The target is a ChsH2 C-terminal OB-fold domain-containing protein from Thermodesulfobacteriota. The site spans strands and loops near its N-terminus and a strand further along the chain, mixing nonpolar and charged side chains. The binder is a nanobody, numbered sequentially rather than by an antibody scheme. All structures and binding effects here are computed, not measured, and may be mistaken.

Target sequence: MAEISDKDEVLFPELFNVDKEGRVRLVAGYSKESNNWTFPKYLADPVSFSDEVEERLLSPTGELHSFTVVRRSMPEFPVPYALALVDFPEGVRVMAQVETNDPEGLKIGQRMGVTVGTVKKSKDGKDVKSYKFVPVNN

Starting nanobody: DVQLQASGGGSVQAGGSLRLSCVASQNVSGFLSVGWYRQVPGSQRERVALILGSYKSYAGSVEGRFTISRDNAKNSIYLQMNNLKPEDSAVYYCRALDDGAYWGQGTQVTVSS

In silico complex, binder last:
Amino acid sequence: MAEISDKDEVLFPELFNVDKEGRVRLVAGYSKESNNWTFPKYLADPVSFSDEVEERLLSPTGELHSFTVVRRSMPEFPVPYALALVDFPEGVRVMAQVETNDPEGLKIGQRMGVTVGTVKKSKDGKDVKSYKFVPVNN
Amino acid sequence: DVQLQASGGGSVQAGGSLRLSCVASQNVSGFLSVGWYRQVPGSQRERVALILGSYKSYAGSVEGRFTISRDNAKNSIYLQMNNLKPEDSAVYYCRALDDGAYWGQGTQVTVSS
């Protein structure tokens, strides 16, 4: 169950939603004109204005396309961690860290859900939370 | 179907204050993710403030001056805007996220120097 409190520091809070049951869904852009999805809406198209693209929730799960285990990074990103590309049914590919105790045990093609977890440390050494992928059974 | 009605805009001198209100037609929209955005003609709509659960986030340009709040009993979202600057002039839109985003019609804020 994912939780965010008023004392947390959160990165990209506009890009995900947490419902009352703690389920996490990503917020994507959807164009009715083209029937096309993008993620993120605001970071991917600075020319596009909101009147042609609306926000919608992506499916709760997607398929692991690829990943890498990061073993060297900037100091605020404790290593090692898995960085994954996940394909959602809507036709978008999203990159995020994976919440796992075994980054090297990920299998391409496995189902991946979305959760909230620590993605980096702040300058004060506090956890900064955001969306992450998490392996799901079947 | 969720309808949002924004109000409270107007004209004010720099340094002044305004309080924007947004009333939702239904409580079902989930006061889980609500926010205020603004848009100047010719620019992208930008996030001003967001509530996600109990977490509040502000754009750097308004932090310390604006306060977002919600009153679930009144199905309302507020933006208290203090120490207003000419660059805050824009149409302000409230937003609520449920299965998709619902937007208010906007309320014009004009800050003169």
């Amino acid at each position: 169950m994912a939780e965010i409190s008023d004392k947390d520091e959160v990165l990209f809070p506009e890009l995900f939603n947490v419902d009352k049951e703690g389920r996490v869904r990503l917020v994507a852009g959807y164009s009715k004109e083209s029937n096309n999805w993008t993620f993120p809406k605001y970071l991917a198209d600075p020319v596009s204005f909101s009147d042609e693209v609306e926000e919608r929730l992506l499916s709760p799960t997607g398929e692991l396309h690829s990943f890498t285990v990061v073993r060297r990074s900037m100091p605020e990103f404790p290593v090692p961690y898995a960085l994954a590309l996940v394909d959602f049914p809507e036709g978008v590919r999203v990159m995020a860290q994976v919440e796992t105790n075994d980054p090297e045990g990920l299998k391409i093609g496995q189902r991946m859900g979305v959760t909230v977890g620590t993605v980096k440390k702040s300058k004060d050494g506090k956890d900064v939370k955001s969306y992450k992928f998490v392996p799901v059974n079947n | 179907d969720v309808q949002l009605q924004a109000s409270g805009g107007g004209s004010v001198q720099a340094g002044g204050s305004l309080r924007l209100s947004c009333v939702a037609s239904q409580n079902v929209s989930g006061f889980l993710s609500v926010g205020w955005y603004r848009q100047v003609p010719g620019s992208q709509r930008e996030r001003v403030a967001l509530i996600l659960g109990s977490y509040k986030s502000y754009a750097g340009s308004v932090e310390g001056r604006f306060t977002i709040s919600r009153d679930n009993a009144k199905n309302s979202i507020y933006l208290q805007m203090n120490n207003l600057k000419p660059e805050d002039s824009a149409v302000y839109y409230c937003r609520a996220l449920d299965d998709g985003a619902y937007w208010g019609q906007g309320t014009q804020v004009t800050v003169s120097s």

In the starting model, the binder's CDR1 residue Leu32 lies against target Val18, Asp19 and Lys20. In CDR2, Leu50, Leu52 and Tyr55 cover a patch formed by target Ile4, Val10, Pro13, Glu14 and Phe16. Framework Arg47 forms a salt bridge with target Glu14, and CDR3 Arg95 forms one with target Glu55. Every edit is made in the binder, and each mutant is compared with the template, the best design so far.

Were the binder to carry Leu52→Tyr/Ala101→His, how would it fare? Likely worse than the template, which stays. Leu52 rests on target Pro13 and Phe16, and Ala101 shares a backbone hydrogen bond with target Glu55. The mutant has no reliable modelled placement. Both replacements are larger, so crowding at either position is plausible.

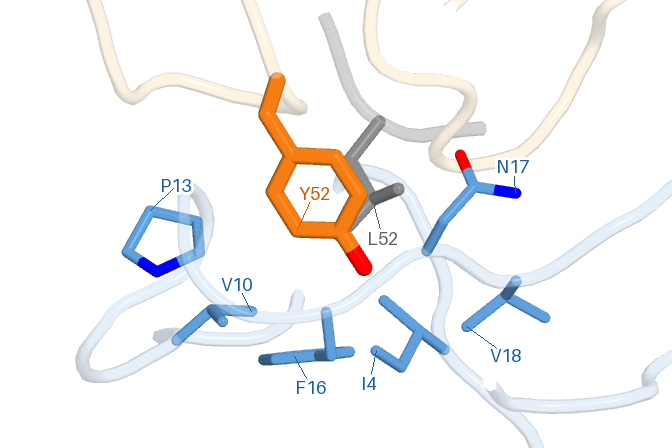
Leu52→Tyr near target Pro13 and Phe16, with the old side chain gray, the new one orange and target residues blue. Dashes in these pictures mark polar contacts in a single prediction; the text counts only contacts that most of the models share.

Does Arg95→Lys/Gly100→Pro make the binder hold the target more tightly or more loosely? Much more tightly, by prediction, and this mutant becomes the template. Lys95 keeps the salt bridge to target Glu55. Gly100 only grazes the target, whereas Pro100 sits against its Glu54 and Arg56. Neighbouring Asp99 now contacts target Leu57 and hydrogen-bonds to its backbone. Proline may steady CDR3 along this strand, though the two edits' contributions cannot be separated.

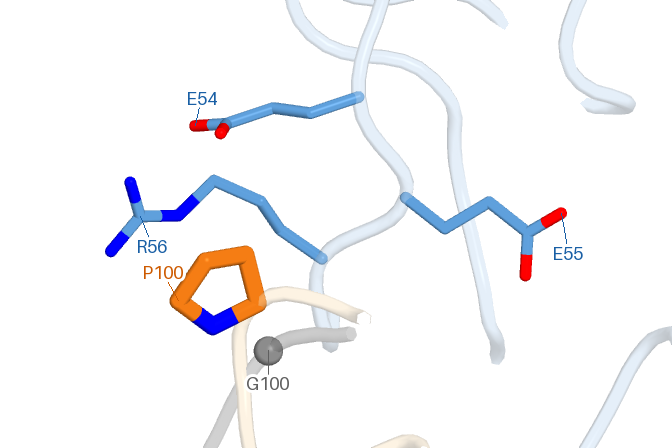
Gly100→Pro beside target Glu54, Glu55 and Arg56.

What does Ser57→Met/Pro100→Thr do to the strength of the complex? It is predicted to weaken it greatly. Binder Ser57 scarcely reaches target Pro13, while Pro100 lies against target Glu54 and Arg56. The edits add bulk to CDR2 and remove a ring from CDR3, but without a trustworthy model of the mutant, contacts cannot explain the loss. Neither edit is kept.

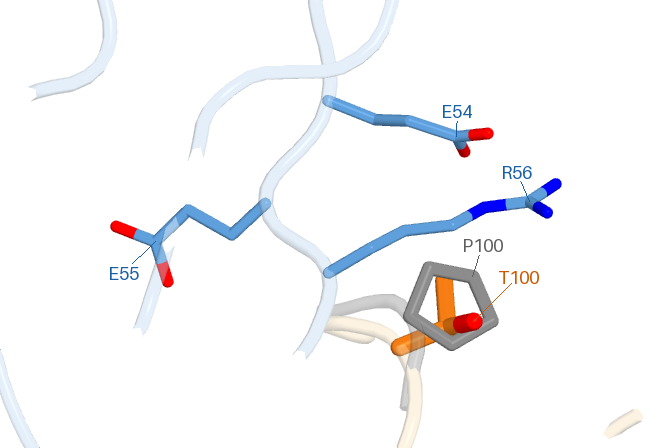
Pro100→Thr beside target Glu54, Glu55 and Arg56.

How would a binder with Tyr55→Ile/Pro100→Arg compare? Likely far worse than the template. Tyr55 spreads its ring over target Ile4, Val10 and Pro13, and the shorter, branched isoleucine may not span them. Arginine also replaces proline's contacts with a positive charge near target Arg56. No convincing placement emerges, so both explanations are conjecture.

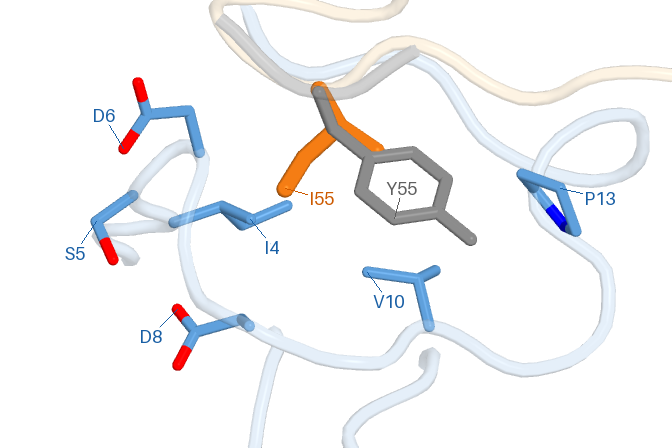
Tyr55→Ile among target Ile4, Val10 and Pro13.

Is binding tighter or looser with Leu52→Asn/Leu97→Phe? Much looser, the prediction says. In the template, Leu52 touches target Ile4, Pro13, Phe16 and Asn17. Asn52 instead hydrogen-bonds to Asn17 and to the backbone of Pro13, Phe16 and Val18. In CDR3, Phe97 extends leucine's contact with target Asn17 to Val27, Glu55, Arg56 and Leu57, while Ala101 loses its backbone bond to Glu55. Extra contacts need not help: polar groups give up water to bind, and the new bonds may not repay the lost nonpolar packing.

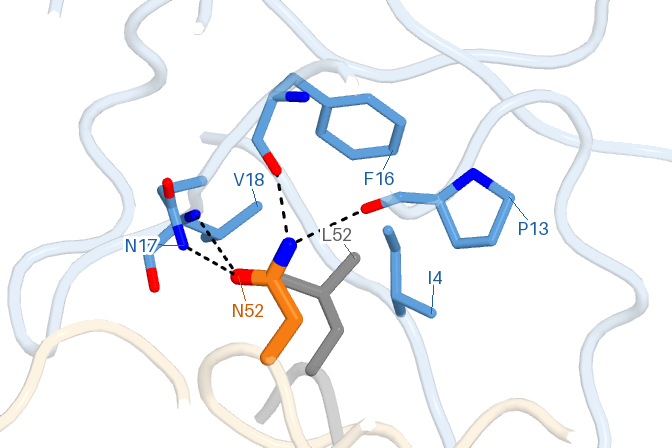
Leu52→Asn near target Pro13, Phe16, Asn17 and Val18.

What effect does Ser54→Val/Leu97→Gly have on the complex? A large predicted weakening. Binder Ser54 only brushes target Ile4, Ser5 and Asp6, whereas Leu97 rests on target Asn17. Glycine removes that side chain and may loosen CDR3, but the mutant cannot be placed with confidence, and valine could share the blame.

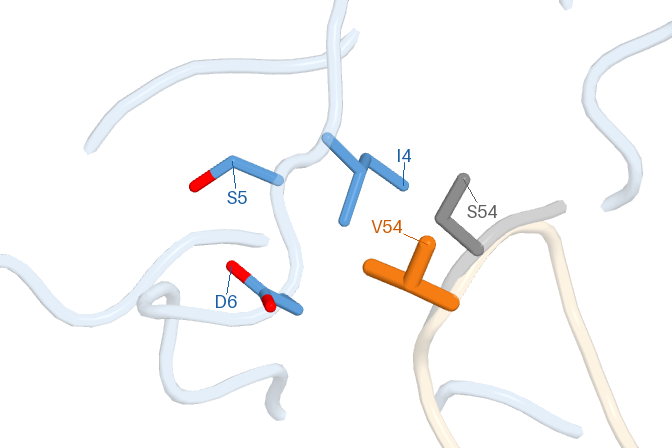
Ser54→Val near target Ile4, Ser5 and Asp6.

Were the binder to carry Tyr55→Asn/Asp99→Pro, how would it do? Likely far worse, with no dependable bound structure. Small, polar asparagine is an unlikely substitute for a ring covering target Ile4, Val10 and Pro13. Asp99 touches target Leu57 and bonds to its backbone, an arrangement that proline, with its restricted geometry and missing amide hydrogen, may disrupt.

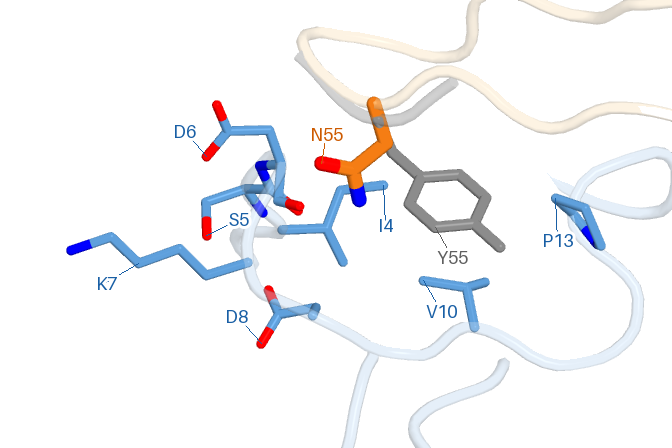
Tyr55→Asn, laid onto the template's pose, near target Ile4, Val10 and Pro13.

Does the Tyr55→Met/Leu97→Ile mutant bind more tightly or more loosely? Far more loosely, as modelled. Met55 still touches target Ile4 and Val10 and reaches Asp8, but gives up Pro13. Ile97 keeps the contact with target Asn17. Elsewhere, Ser33 gains a hydrogen bond to Asn17, and Asp99 a salt bridge to target Arg56. With isoleucine and asparagine also faring badly at binder position 55, tyrosine's flat ring seems to matter, although each replacement comes with a second edit.

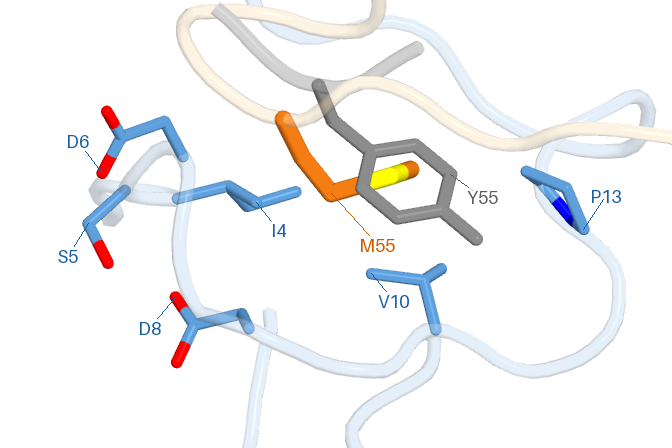
Tyr55→Met among target Ile4, Asp8, Val10 and Pro13.

What does Leu32→Trp/Pro100→Thr do to the complex? It is predicted to strengthen it, and both edits enter the template. Leu32 by now only skims target Asn17, whereas Trp32 lies across Ile4, Phe16, Asn17 and Val18. Binder Leu52 withdraws from Ile4, Phe16 and Asn17. Thr100 trades proline's packing for a hydrogen bond to the backbone of target Glu55, and framework Tyr37 gains one to target Glu14. The broad indole ring plausibly covers this largely nonpolar patch better, though its share is not isolated. Thr100, earlier part of a losing pair, is evidently acceptable here.

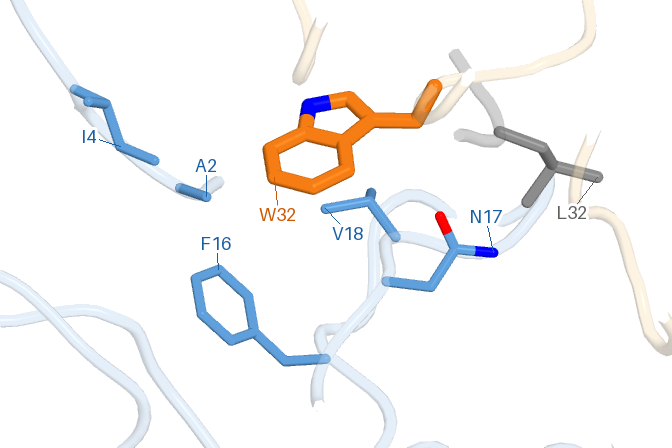
Leu32→Trp against target Ile4, Phe16, Asn17 and Val18.

How would the binder fare with Ser33→Phe/Ser57→Met? Likely better, and this mutant is the new template. Both serines hardly meet the target. Phe33 now leans on target Glu14, and Met57 on target Pro13. Their neighbours adjust: Leu52 moves from Pro13 to Val10, Arg47 shifts its packing from Glu14 to Pro13, and Tyr55 reaches Ser5. The larger side chains probably fill spare room. Met57 and Thr100, unfavorable together earlier, now coexist, so their effect appears to depend on the surrounding residues.

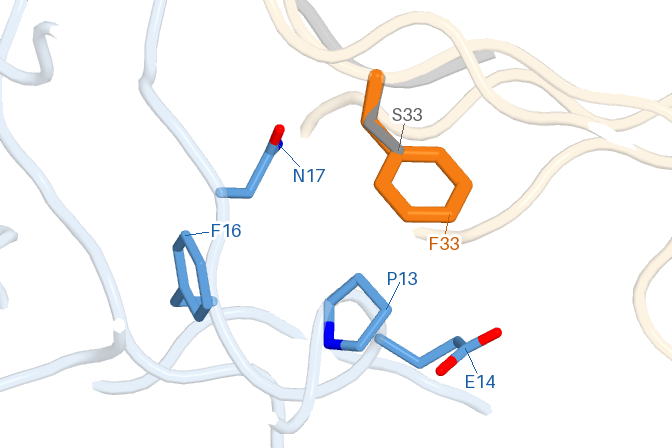
Ser33→Phe near target Pro13, Glu14 and Asn17.

Would Leu50→His/Leu97→Tyr tighten or loosen binding? It is expected to loosen it greatly. Leu50 sits on target Pro13. Leu97 fits against target Asn17 and Val27, and its backbone bonds to Asn17. The mutant finds no credible position on the target. Rigid, more polar rings may suit neither spot, which would agree with the earlier loss involving Phe97.

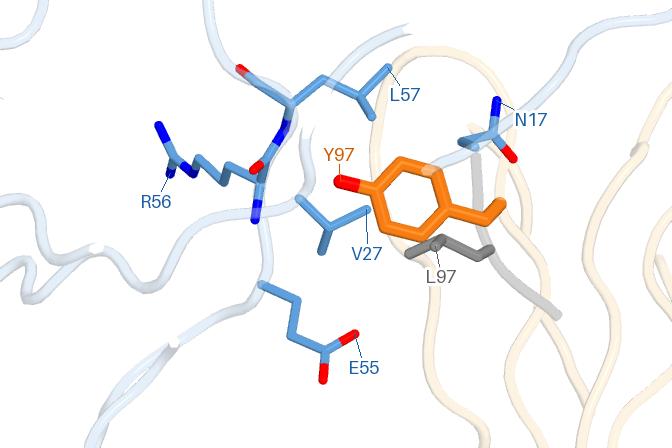
Leu97→Tyr near target Asn17, Val27 and Leu57.

What happens to the complex with Leu50→Tyr/Asp99→Glu? The prediction is a severe weakening, with no reliable structure. Tyrosine may be too bulky where Leu50 meets target Pro13. Asp99 bonds to target Leu57 backbone to backbone, which glutamate could in principle also do, so that contact offers no clear reason for the loss.

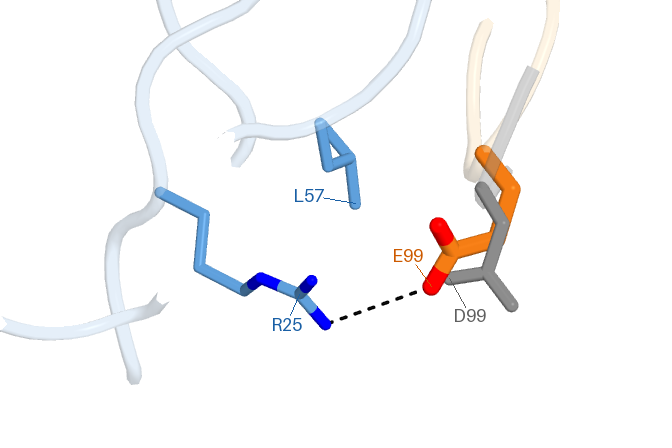
Asp99→Glu near target Arg25 and Leu57.

Were the binder to carry Trp32→Ser/Lys95→Arg, how would it compare? Likely far worse than the template. Ser32 hydrogen-bonds to target Asn17 but abandons tryptophan's coverage of Ile4, Phe16 and Val18. Arg95 preserves the salt bridge to target Glu55. Binder Phe33 leaves target Glu14, and Leu52 shifts from Val10 to Phe16. Losing the indole is the more evident cause, although arginine may contribute.

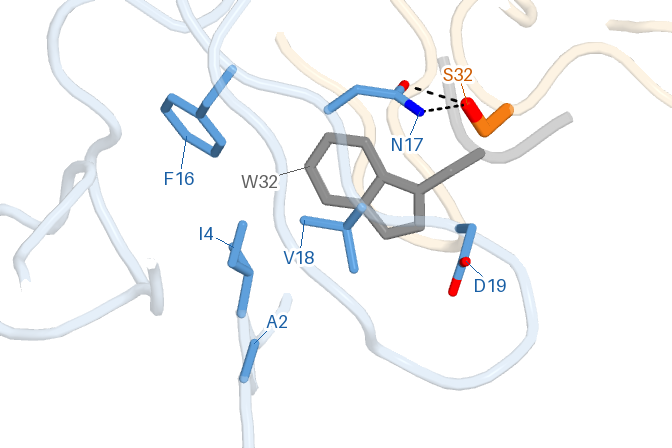
Trp32→Ser near target Ile4, Phe16, Asn17 and Val18.

Does Leu50→Lys/Leu52→Val give tighter or looser binding? Much looser, by prediction. The leucines touch target Pro13 and Val10 respectively. Lysine brings a charge to a nonpolar contact, and the shorter valine may fall short of Val10. Target Glu14 is nearby as a possible partner for lysine, but no dependable model shows such a pairing.

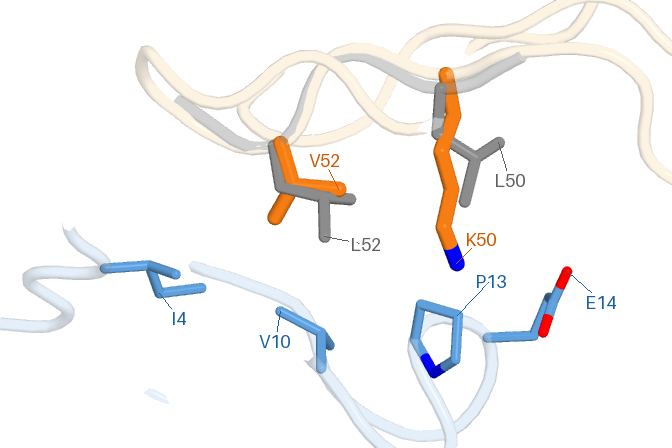
Leu50→Lys/Leu52→Val, laid onto the template's pose, near target Val10, Pro13 and Glu14.

What does Trp32→Leu/Ala101→Pro do to the strength of the complex? It sharply weakens it in the prediction, leaving the placement uncertain. Leucine is nonpolar but probably too small to match tryptophan's reach from target Ile4 to Val18. Ala101 lies against target Glu55, and proline could distort the CDR3 backbone there.

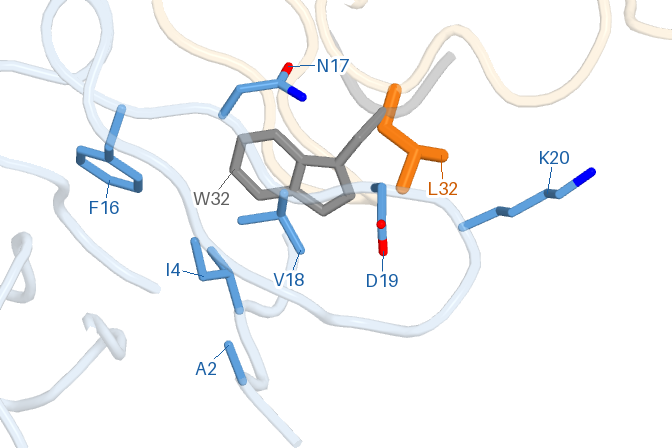
Trp32→Leu near target Ile4, Phe16, Asn17 and Val18.

How would a binder carrying Leu50→Pro/Ala101→Phe fare? Likely far worse, without a convincing bound model. Proline removes leucine's reach toward target Pro13 and may disturb the binder's own strand. Phenylalanine needs much more room than alanine beside target Glu55, as histidine does at the same position. Either edit could be responsible.

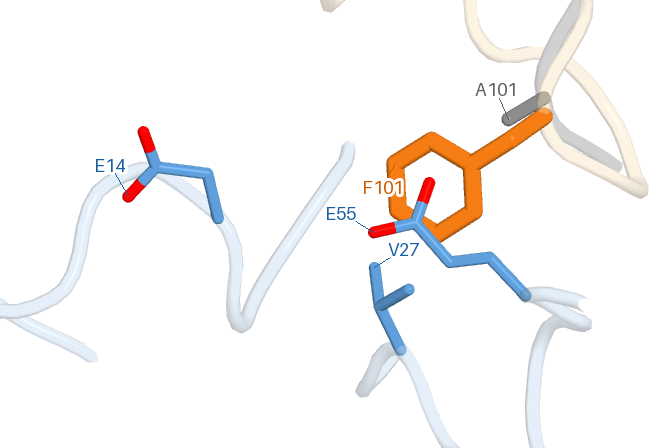
Ala101→Phe, laid onto the template's pose, near target Glu14, Val27 and Glu55.

Is the target held more tightly or more loosely with Trp32→Arg/Asp98→Val? Far more loosely, according to the prediction. Arginine puts a charge where tryptophan covers target Ile4, Phe16 and Val18. Asp98 has a backbone hydrogen bond to target Asn17 and a salt bridge to Lys20, and valine cannot form that bridge. With no trustworthy placement, the relative costs are unknown.

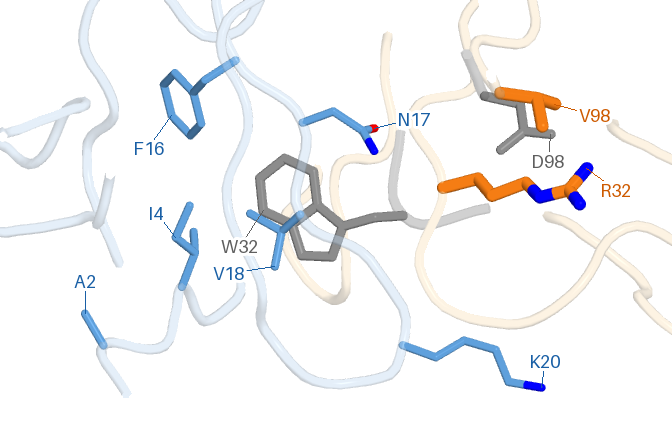
Trp32→Arg/Asp98→Val near target Phe16, Asn17, Val18 and Lys20.

The best design overall carries Leu32→Trp/Ser33→Phe/Ser57→Met/Arg95→Lys/Gly100→Thr. Its interface is modelled with confidence, and it is predicted to bind far better than the starting nanobody.

Final nanobody: DVQLQASGGGSVQAGGSLRLSCVASQNVSGFWFVGWYRQVPGSQRERVALILGSYKMYAGSVEGRFTISRDNAKNSIYLQMNNLKPEDSAVYYCKALDDTAYWGQGTQVTVSS

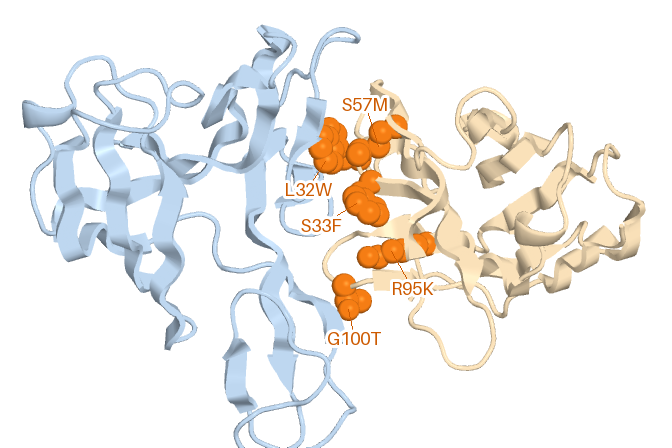
The whole final complex, with the target pale blue, the binder pale orange and side chains that differ from the start as orange spheres.

For this target, the predictions favor broad nonpolar coverage of its N-terminal region. That means a large aromatic, Trp32, over target Ile4, Phe16 and Val18, and Tyr55 along target Ile4 to Val10, bonding to the backbone of Asp8. Binder Leu50 and Met57 cover target Pro13, Leu52 meets Val10, and Phe33 rests on Glu14.

Around this core, they favor complementary charges: binder Arg47, helped by a hydrogen bond from Tyr37, for target Glu14; Lys95 for target Glu55; and Asp98 for target Lys20. CDR3 does best with Leu97 against target Asn17 and Val27, Asp99 and Thr100 bonding to the backbone of target Leu57 and Glu55, and a small Ala101.

The predictions discourage smaller or charged residues at binder position 32, losing the ring at 55, polar or ring-bearing replacements for the leucines at 50, 52 and 97, bulk at 101, and proline at 99 or 101. Because every mutant carries paired edits, these preferences are inferred from recurring patterns rather than established one position at a time.